The starting design was a 123-residue nanobody (VHH) modelled against a ferredoxin from Actinomycetes. It sat on a patch of loops and adjoining helices, which it reached with all three CDRs and part of its framework.

Target sequence: MAYVVTEACIDVQDRACMEECPVDCIYPGERMMYIHPDECVDCGKCMPACPSEAIHWEHKMPPEHQDFVEANALFVREQGFSGGGEDADPADGDHPIVARRRPR

Starting nanobody: QVQLQESGGGLVQPGGSLRLSCAASGFTISDYNMYWVRQAPEKGLEWVSTIKDKTGKTYYKDSVKGRFTVSRDNAKNTLYLQMNSLKPEDAAQYYCAKEERGPDGLRRPFGSRGQGTQVTVSS

In silico complex, binder last:
Amino acid sequence: MAYVVTEACIDVQDRACMEECPVDCIYPGERMMYIHPDECVDCGKCMPACPSEAIHWEHKMPPEHQDFVEANALFVREQGFSGGGEDADPADGDHPIVARRRPR
Amino acid sequence: QVQLQESGGGLVQPGGSLRLSCAASGFTISDYNMYWVRQAPEKGLEWVSTIKDKTGKTYYKDSVKGRFTVSRDNAKNTLYLQMNSLKPEDAAQYYCAKEERGPDGLRRPFGSRGQGTQVTVSS
């Protein structure tokens, strides 16, 4: 199980979560940050660091945000991210459920 | 010729202490994020602690926070893990690990690690 970035991050991307990640598994998309579920070590440091309260533990995911579990996993997998989230350039775009959201 | 050599493991009683050392050569430890990871029988590799490269900021798995302290001596190019209040669940092979930077410039945690040092906590 991993921590997951959800809707409240869209068009905010404070990035405090990246600074707190001990294994640098959080990657920037165009509008939202994404957590790599295979790299995440369940430390939980990113959740309280996020000022938008966008990050939830997968075991306690609110039902209205369940689609973001897959969105995080598929986006980082599709982009081929492997390590180094803090140093990564933002990807060109987002997962479709993020990309379809109206700009803030 | 990156080399990491862990030492300081052994047999201790519950509640005891050990200090692990990781002598590094072929690179400067303060230039990379460094990690302690462990592997117990029947389990995969488990992250224990991180010390960030330039900042020196430290992070711990919740189950060891308050009991373990990661540190480094840059002059000796050596990483340490002070383990206090040891529990049977801490028994494992402990490795220090160096981040690896891929050709894409991204950092990869746990890229290089040594042979490990065994920590055994008697029941």

Residues are numbered sequentially along each chain, not by an antibody scheme. The nanobody's W47, T50 and Y59 gathered around target P22, while its P109 and F110 lay against target V23. In CDR2, K52 and K57 paired with acidic target side chains, and CDR3 residues 106 to 108 ran along the target stretch from F81 to A88.

All structures and effects described here were computed, the effects judged at the predicted interface, and none was measured. Each mutant was made from and compared with the reference, meaning the best design up to that point. Replacements always refer to the nanobody.

The first mutant was Y35K+K52M. Y35 in CDR1 had only grazed target P22, whereas K52 had rested on P22, hydrogen-bonded to the C21 backbone and formed salt bridges with D24 and E86. The pair was predicted to be damaging. The mutant could not be placed reliably on the target. Loss of the charge at position 52 was a plausible cause, but the effects of the two replacements could not be separated.

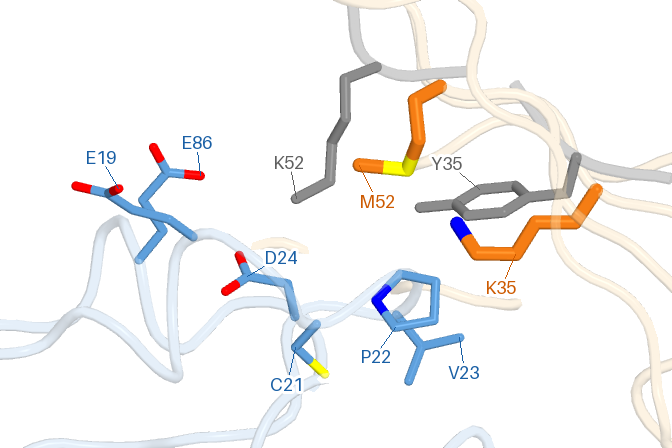
Y35K+K52M near target P22, D24 and E86, with old side chains in gray, new ones in orange and target residues in blue. Each close-up shows one of several predicted models, with close polar atoms joined by dashes; the text goes by what most predictions agree on, which may be fewer bonds.

N33D+L106Y altered a CDR1 asparagine that had hydrogen-bonded to target D24 and a CDR3 leucine that had nestled against target F81, G84 and A88. This combination was expected to hurt, and its binding mode remained uncertain. Aspartate may have repelled D24, or tyrosine may have been too bulky for the leucine's place.

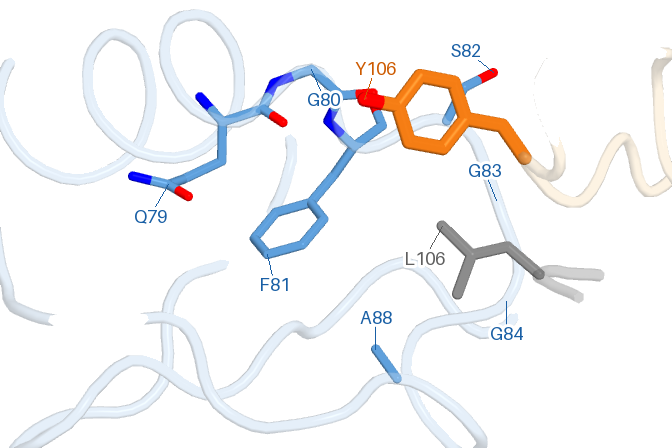
L106Y laid onto the earlier design's pose, near target F81, G84 and A88.

L106I+R107E changed the same leucine together with its neighbor R107, which had lain against target G84 and shared a backbone-to-backbone hydrogen bond with it. The prediction was that this would hurt. No dependable arrangement of the complex emerged. Glutamate probably suited the acidic surroundings poorly, although the branching of isoleucine close to the backbone could also have disturbed the loop.

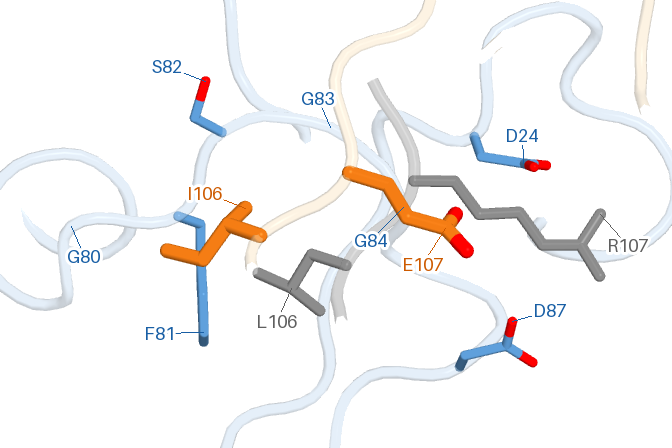
L106I+R107E beside target D24, F81, G84 and D87.

E99R reversed the charge of a CDR3 glutamate that had sat close to the similarly charged target D24. It was predicted to be tolerated, with no net gain, and was not kept. The nanobody shifted, and R99 formed salt bridges with target D24 and D87 and touched G84, while nanobody R101 also paired with D87. However, W47, R107 and P109 lost their packing against target C43, G84 and V23, respectively. Better charge pairing seemed to have been offset by poorer packing.

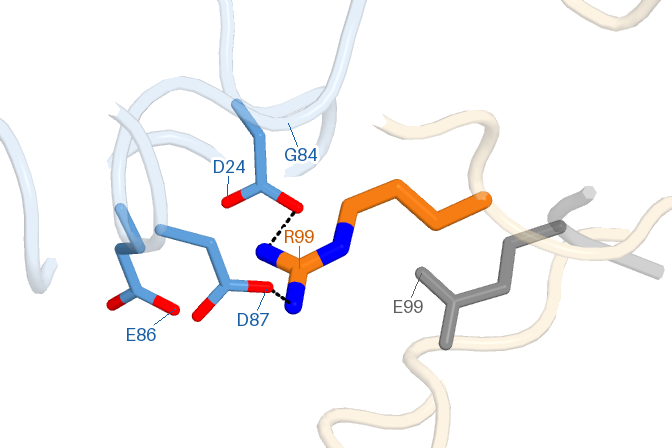
E99R with target D24, G84, E86 and D87.

R107Q put a neutral amide in place of the arginine lying against target G84. This was expected to hurt, and the mutant's position on the target was unresolved. Because glutamine can make the same backbone hydrogen bond, the result suggested that the charge or reach of arginine mattered.

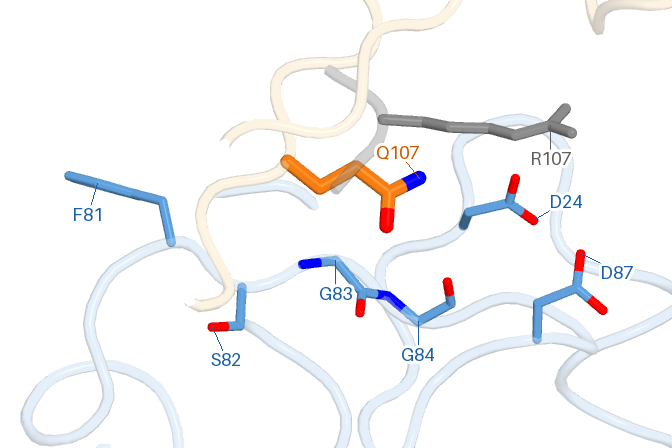
R107Q near target D24, G83, G84 and D87.

R107G removed the side chain altogether from that contact with target G84. The replacement was predicted to be damaging and left no trustworthy model of the complex. Glycine may have loosened the loop, but the simpler explanation, shared with glutamine, was the loss of a long, positive side chain near an acidic surface.

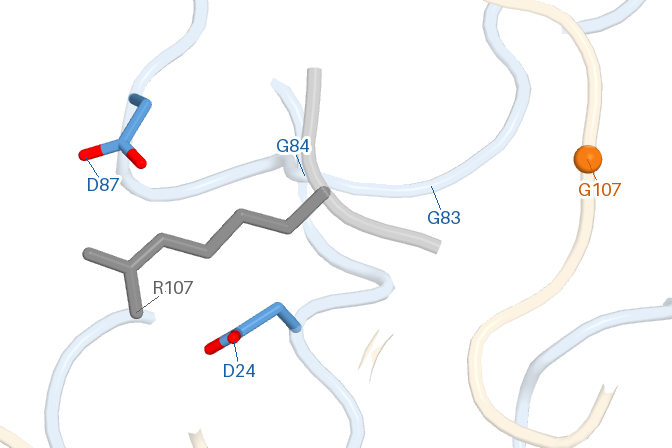
R107G laid onto the earlier design's pose, with target D24, G83, G84 and D87.

K52T shortened the CDR2 lysine that had reached the target's C21 backbone, P22, D24 and E86. The modelled effect was damaging. New contacts could not be assigned, but threonine is uncharged and was probably too short to span those partners.

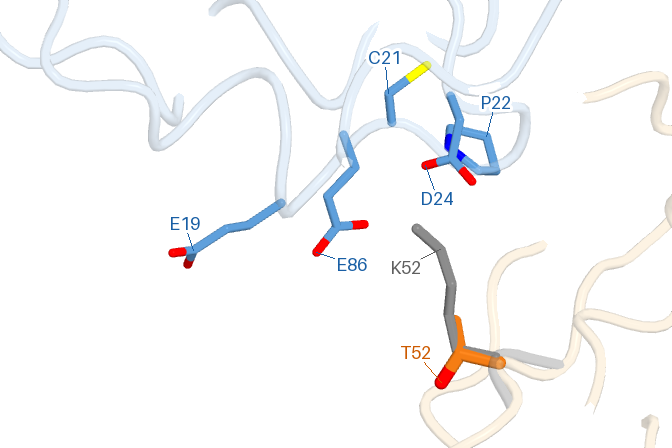
K52T superimposed on the earlier design's pose, near target C21, P22, D24 and E86.

T50A trimmed a CDR2 threonine that had packed against target P22 and hydrogen-bonded to its backbone. Alanine was predicted to be tolerated but no better, so the starting design remained the reference. A50 only brushed P22, and nanobody K52 lost its salt bridge to target E86. The threonine hydroxyl therefore appeared dispensable.

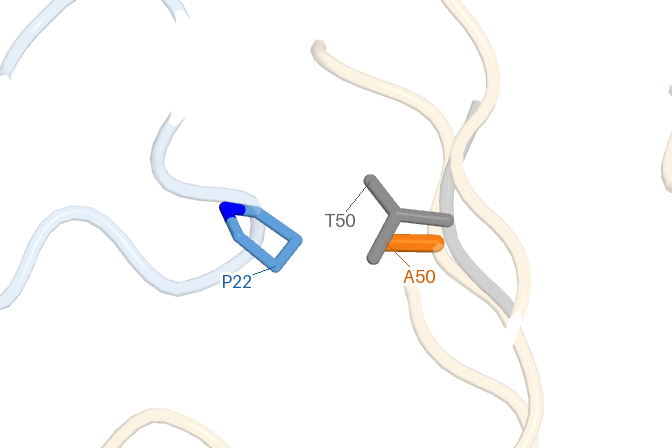
T50A next to target P22.

K57R exchanged one basic residue for another at a CDR2 position that had formed a salt bridge with target E20. It was predicted to be advantageous, and this mutant became the reference. R57 made the same salt bridge, so the contacts did not explain the gain. The broad guanidinium group may simply have met the carboxylate with better geometry.

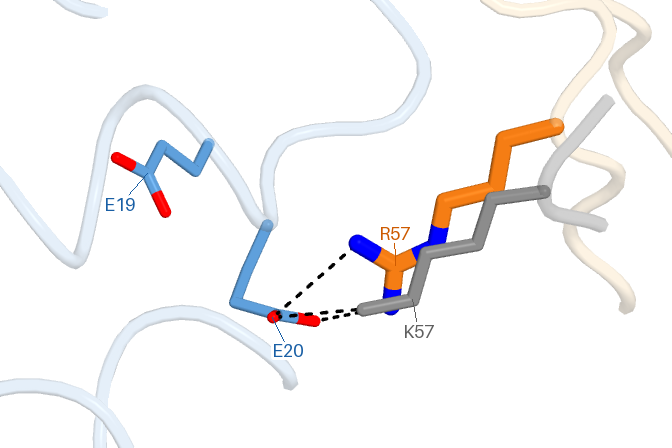
K57R beside target E19 and E20.

R107E was then made alone in the K57R reference, where R107 lay along target G83 and G84. The charge reversal was expected to hurt, and no reliable placement was found. Repulsion from the acidic target was a likely contributor, on top of the loss of arginine common to the glutamine and glycine mutants.

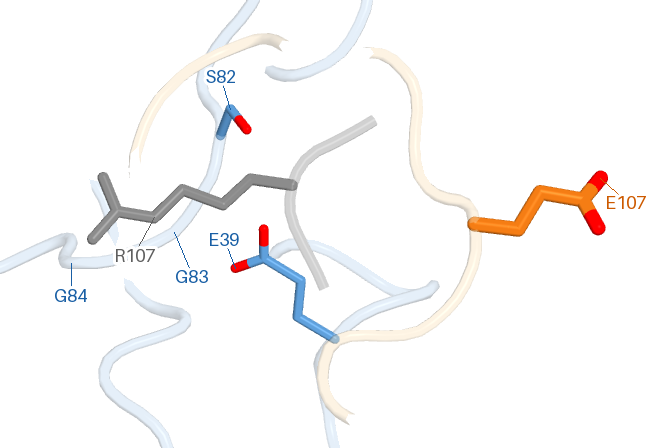
R107E laid onto the earlier design's pose, near target E39, S82, G83 and G84.

T50K introduced a long, charged side chain where threonine had touched target P22 and bonded to its backbone. It was predicted to be severely damaging. The complex could not be modelled with confidence. Since alanine had been tolerated, the likely problem was fitting lysine and its charge into a close contact with proline, however acidic the wider surface was.

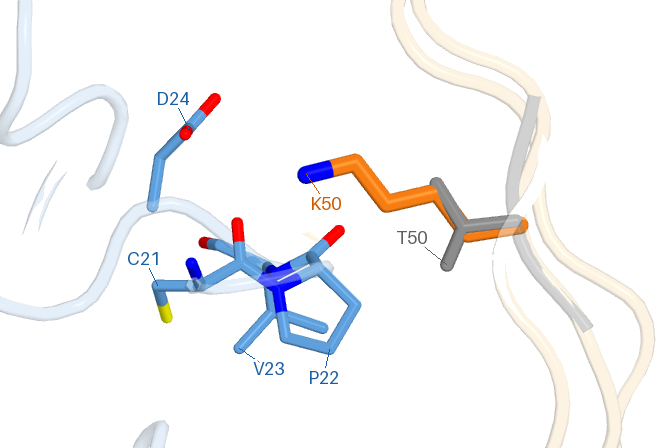
T50K superimposed on the earlier design's pose, with target C21, P22, V23 and D24.

K52R replaced the lysine that had engaged the target's C21 backbone, P22, D24 and E86. This was expected to help, and it was carried forward, making K52R+K57R the reference. R52 kept the backbone hydrogen bond and the salt bridges, and now packed against D24 instead of P22. In CDR3, R101 gained hydrogen bonds to the backbone of target F81 and S82 and rested against S82. Nanobody N33 lost its hydrogen bond to target D24, and R107 and P109 lost packing against target G83 and V23, respectively. Arginine probably suited this site because it retained the charge that methionine and threonine lacked while offering more hydrogen-bond donors than lysine.

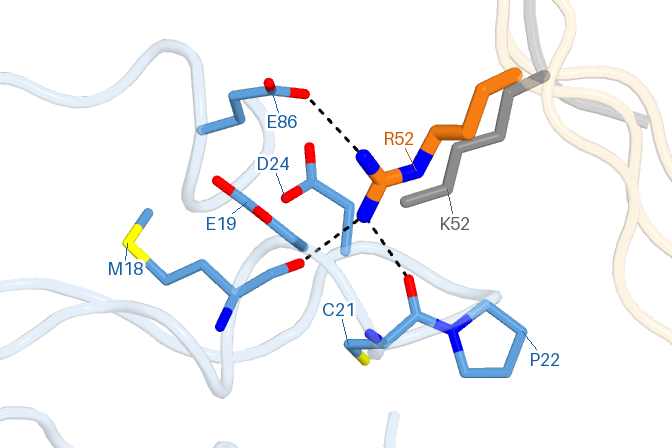
K52R among target C21, P22, D24 and E86.

E99R was made again in this reference, where E99 had only slight contact with target G84. Here it was predicted to be strongly damaging. R99 hydrogen-bonded to the target's V23 backbone and Y27 and formed a salt bridge with E39. Nanobody R101 paired with target D87, and the backbone of nanobody G102 bonded to target S82, but R101 gave up its hold on F81 and S82. Accommodating the arginine may have cost CDR3 more than the new contacts returned.

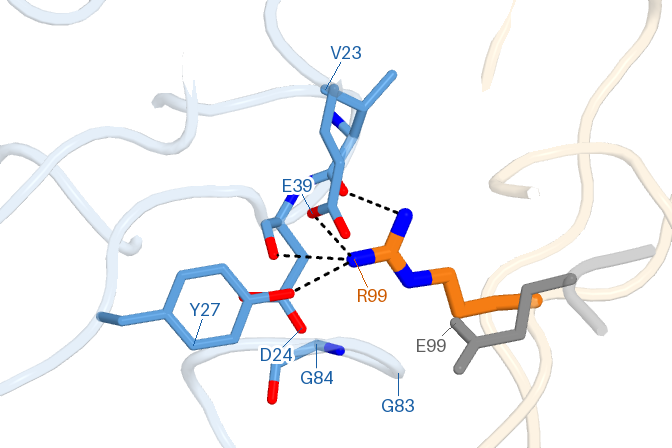
E99R with target V23, Y27, E39 and G84.

R52D placed an acid where arginine had bonded to the target's C21 backbone and paired with D24 and E86. It was expected to hurt badly, and no credible binding mode was obtained. A short, negative side chain would lose those salt bridges and probably repel the former partners, consistent with the preference for a long, basic residue here.

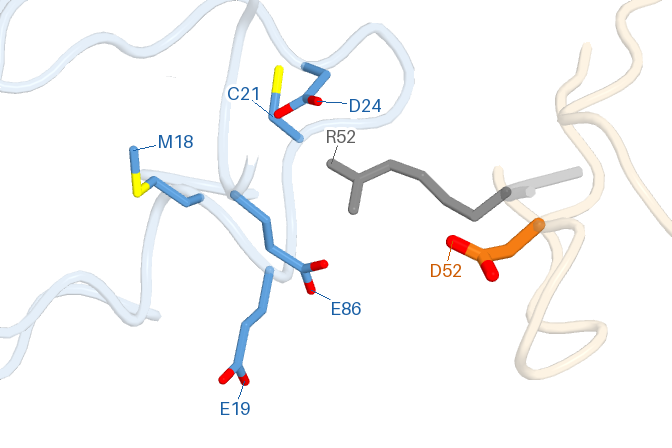
R52D near target C21, D24 and E86.

E100G removed a CDR3 side chain that had made no consistent contact with the target. The prediction was that it would be highly damaging. G100 made no lasting contact either, but neighboring R101 lost its interactions with target F81 and S82. The effect was presumably indirect, with glycine changing the shape or mobility of the loop that presented R101.

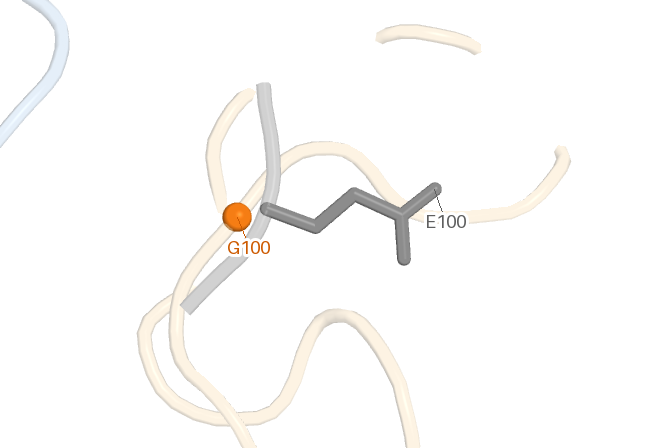
E100G, with no target residue close enough to be drawn.

T58I+E99R combined a change at a CDR2 threonine that lacked any stable target contact with arginine in place of the glutamate that skimmed target G84. Together they were expected to hurt considerably. The nanobody shifted, and I58 remained uninvolved. R99 reached the target's V23 backbone and E39, and nanobody G102 bonded to target S82, while R101 again let go of F81 and S82. The resemblance to E99R alone suggested that isoleucine had done little to relieve the problem in CDR3.

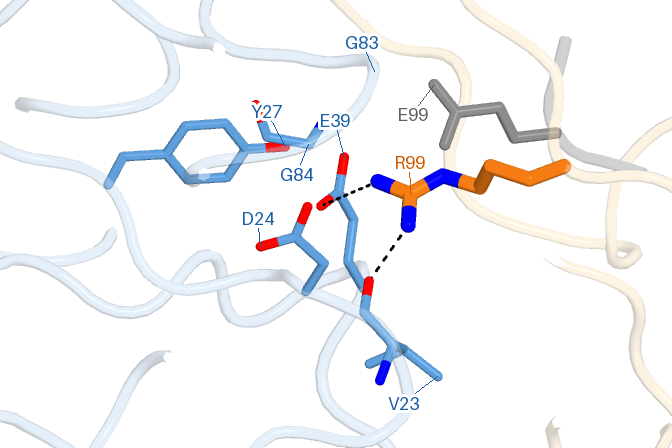
E99R in the T58I+E99R mutant, near target V23, Y27, E39 and G84.

R107S shortened an arginine that, in the K52R+K57R reference, hydrogen-bonded to target Y27 and the backbone of V23 and D24, packed against E39 and G84, and formed a salt bridge with E39. Serine was predicted to be very damaging, and the mutant had no well-defined position on the target. It presumably could neither reach across these partners nor balance the charge of E39.

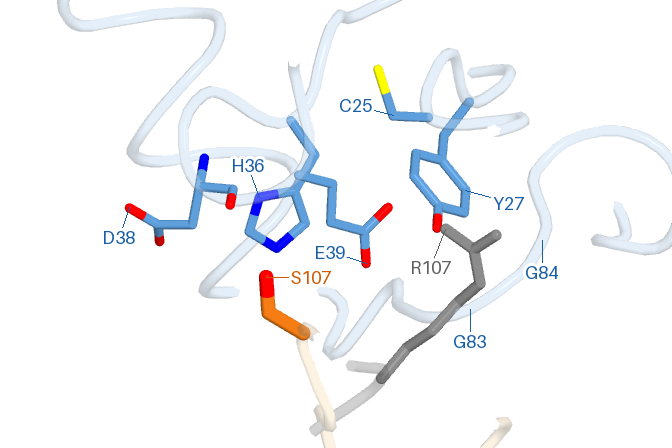
R107S with target Y27, E39, G83 and G84.

Y35G deleted a CDR1 aromatic ring that in this reference lay against target V23. The replacement was expected to hurt. G35 had no sustained target contact, and although nanobody P109 now touched V23, T50 and R101 lost their hydrogen bonds to the backbone of target P22 and F81, respectively. The ring probably both covered V23 and supported the surrounding interface.

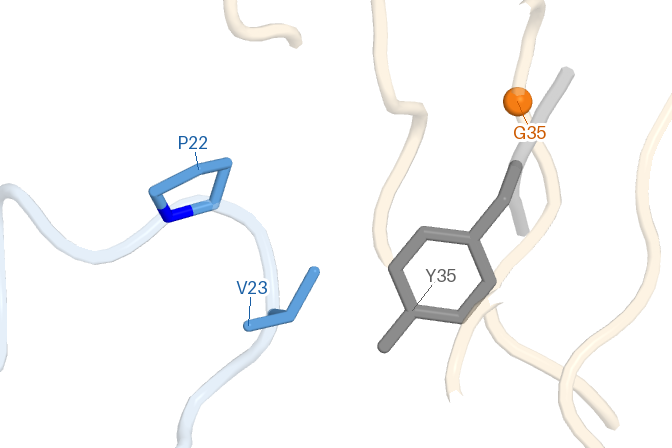
Y35G beside target P22 and V23.

E99R+E100G replaced adjacent CDR3 glutamates, the first in marginal contact with target G84 and the second without a steady partner. The pair was predicted to be strongly advantageous and became the reference. R99 hydrogen-bonded to the backbone of target V23, D24 and S82, formed a salt bridge with E39 and packed against G83, while G100 stayed out of contact. Nanobody R107 now lay against target S82, and P109 regained target V23, although R101 lost its contacts with F81 and S82. Each replacement alone had been strongly damaging in the same reference, so the benefit belonged to the combination. Glycine plausibly gave the backbone the freedom to seat R99 fully among partners that R107 had largely held, which would have repaid the loss at R101.

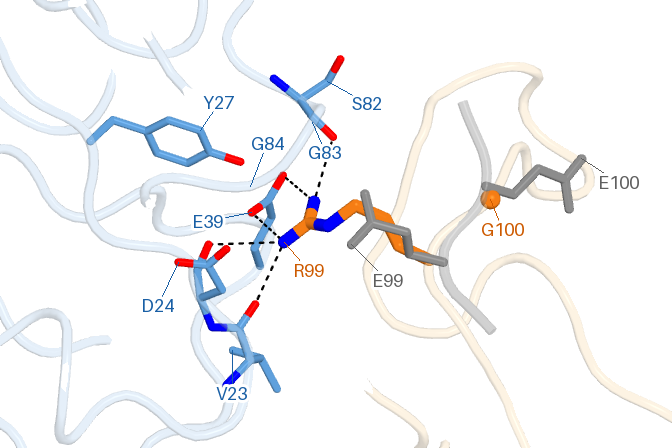
E99R+E100G among target V23, D24, E39, S82 and G83.

The best design overall was K52R+K57R+E99R+E100G. Its interface was modelled with confidence and was predicted to be far better than that of the starting nanobody.

Final nanobody: QVQLQESGGGLVQPGGSLRLSCAASGFTISDYNMYWVRQAPEKGLEWVSTIRDKTGRTYYKDSVKGRFTVSRDNAKNTLYLQMNSLKPEDAAQYYCAKRGRGPDGLRRPFGSRGQGTQVTVSS

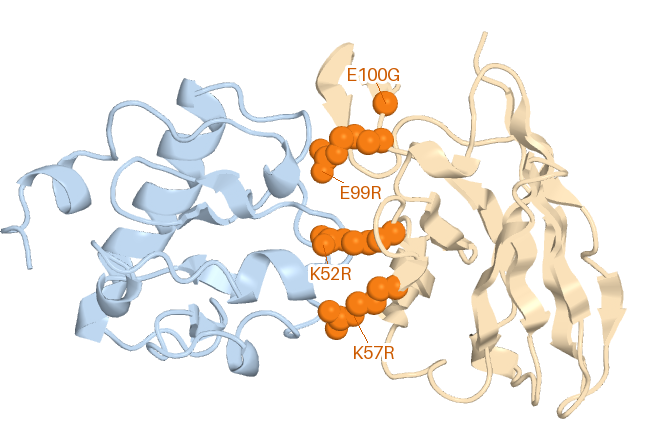
The whole final complex, with the target in pale blue, the nanobody in pale orange and the side chains that differ from the start as orange spheres.

Taken together, the predictions favored a binder that covered the target's nonpolar P22, V23 and V41 and reached the surrounding acids and exposed backbone with long, basic side chains. Nanobody Y35, W47, Y59, P109 and F110 supplied the cover, with a small residue, threonine or alanine, at position 50. Arginine was preferred to lysine at position 57, facing target E20, and at position 52, which in the final model bonded to the backbone of target M18 and C21 without its earlier salt bridges. Nanobody K54 and D62 added charge pairs with target D87 and K45. In CDR3, arginine at 99 linked target E39 with the nearby backbone, but was favored only alongside glycine at 100. Arginine at 107 was preferred to every alternative tried, although all were tested before that pair was in place.

The predictions argued against acidic or shorter neutral residues at 52 and 107, lysine at 50, removal of the ring at 35, and adopting either half of E99R+E100G alone. Added positive charge was expected to help only where the side chain appeared to have room and the loop could present it to the target.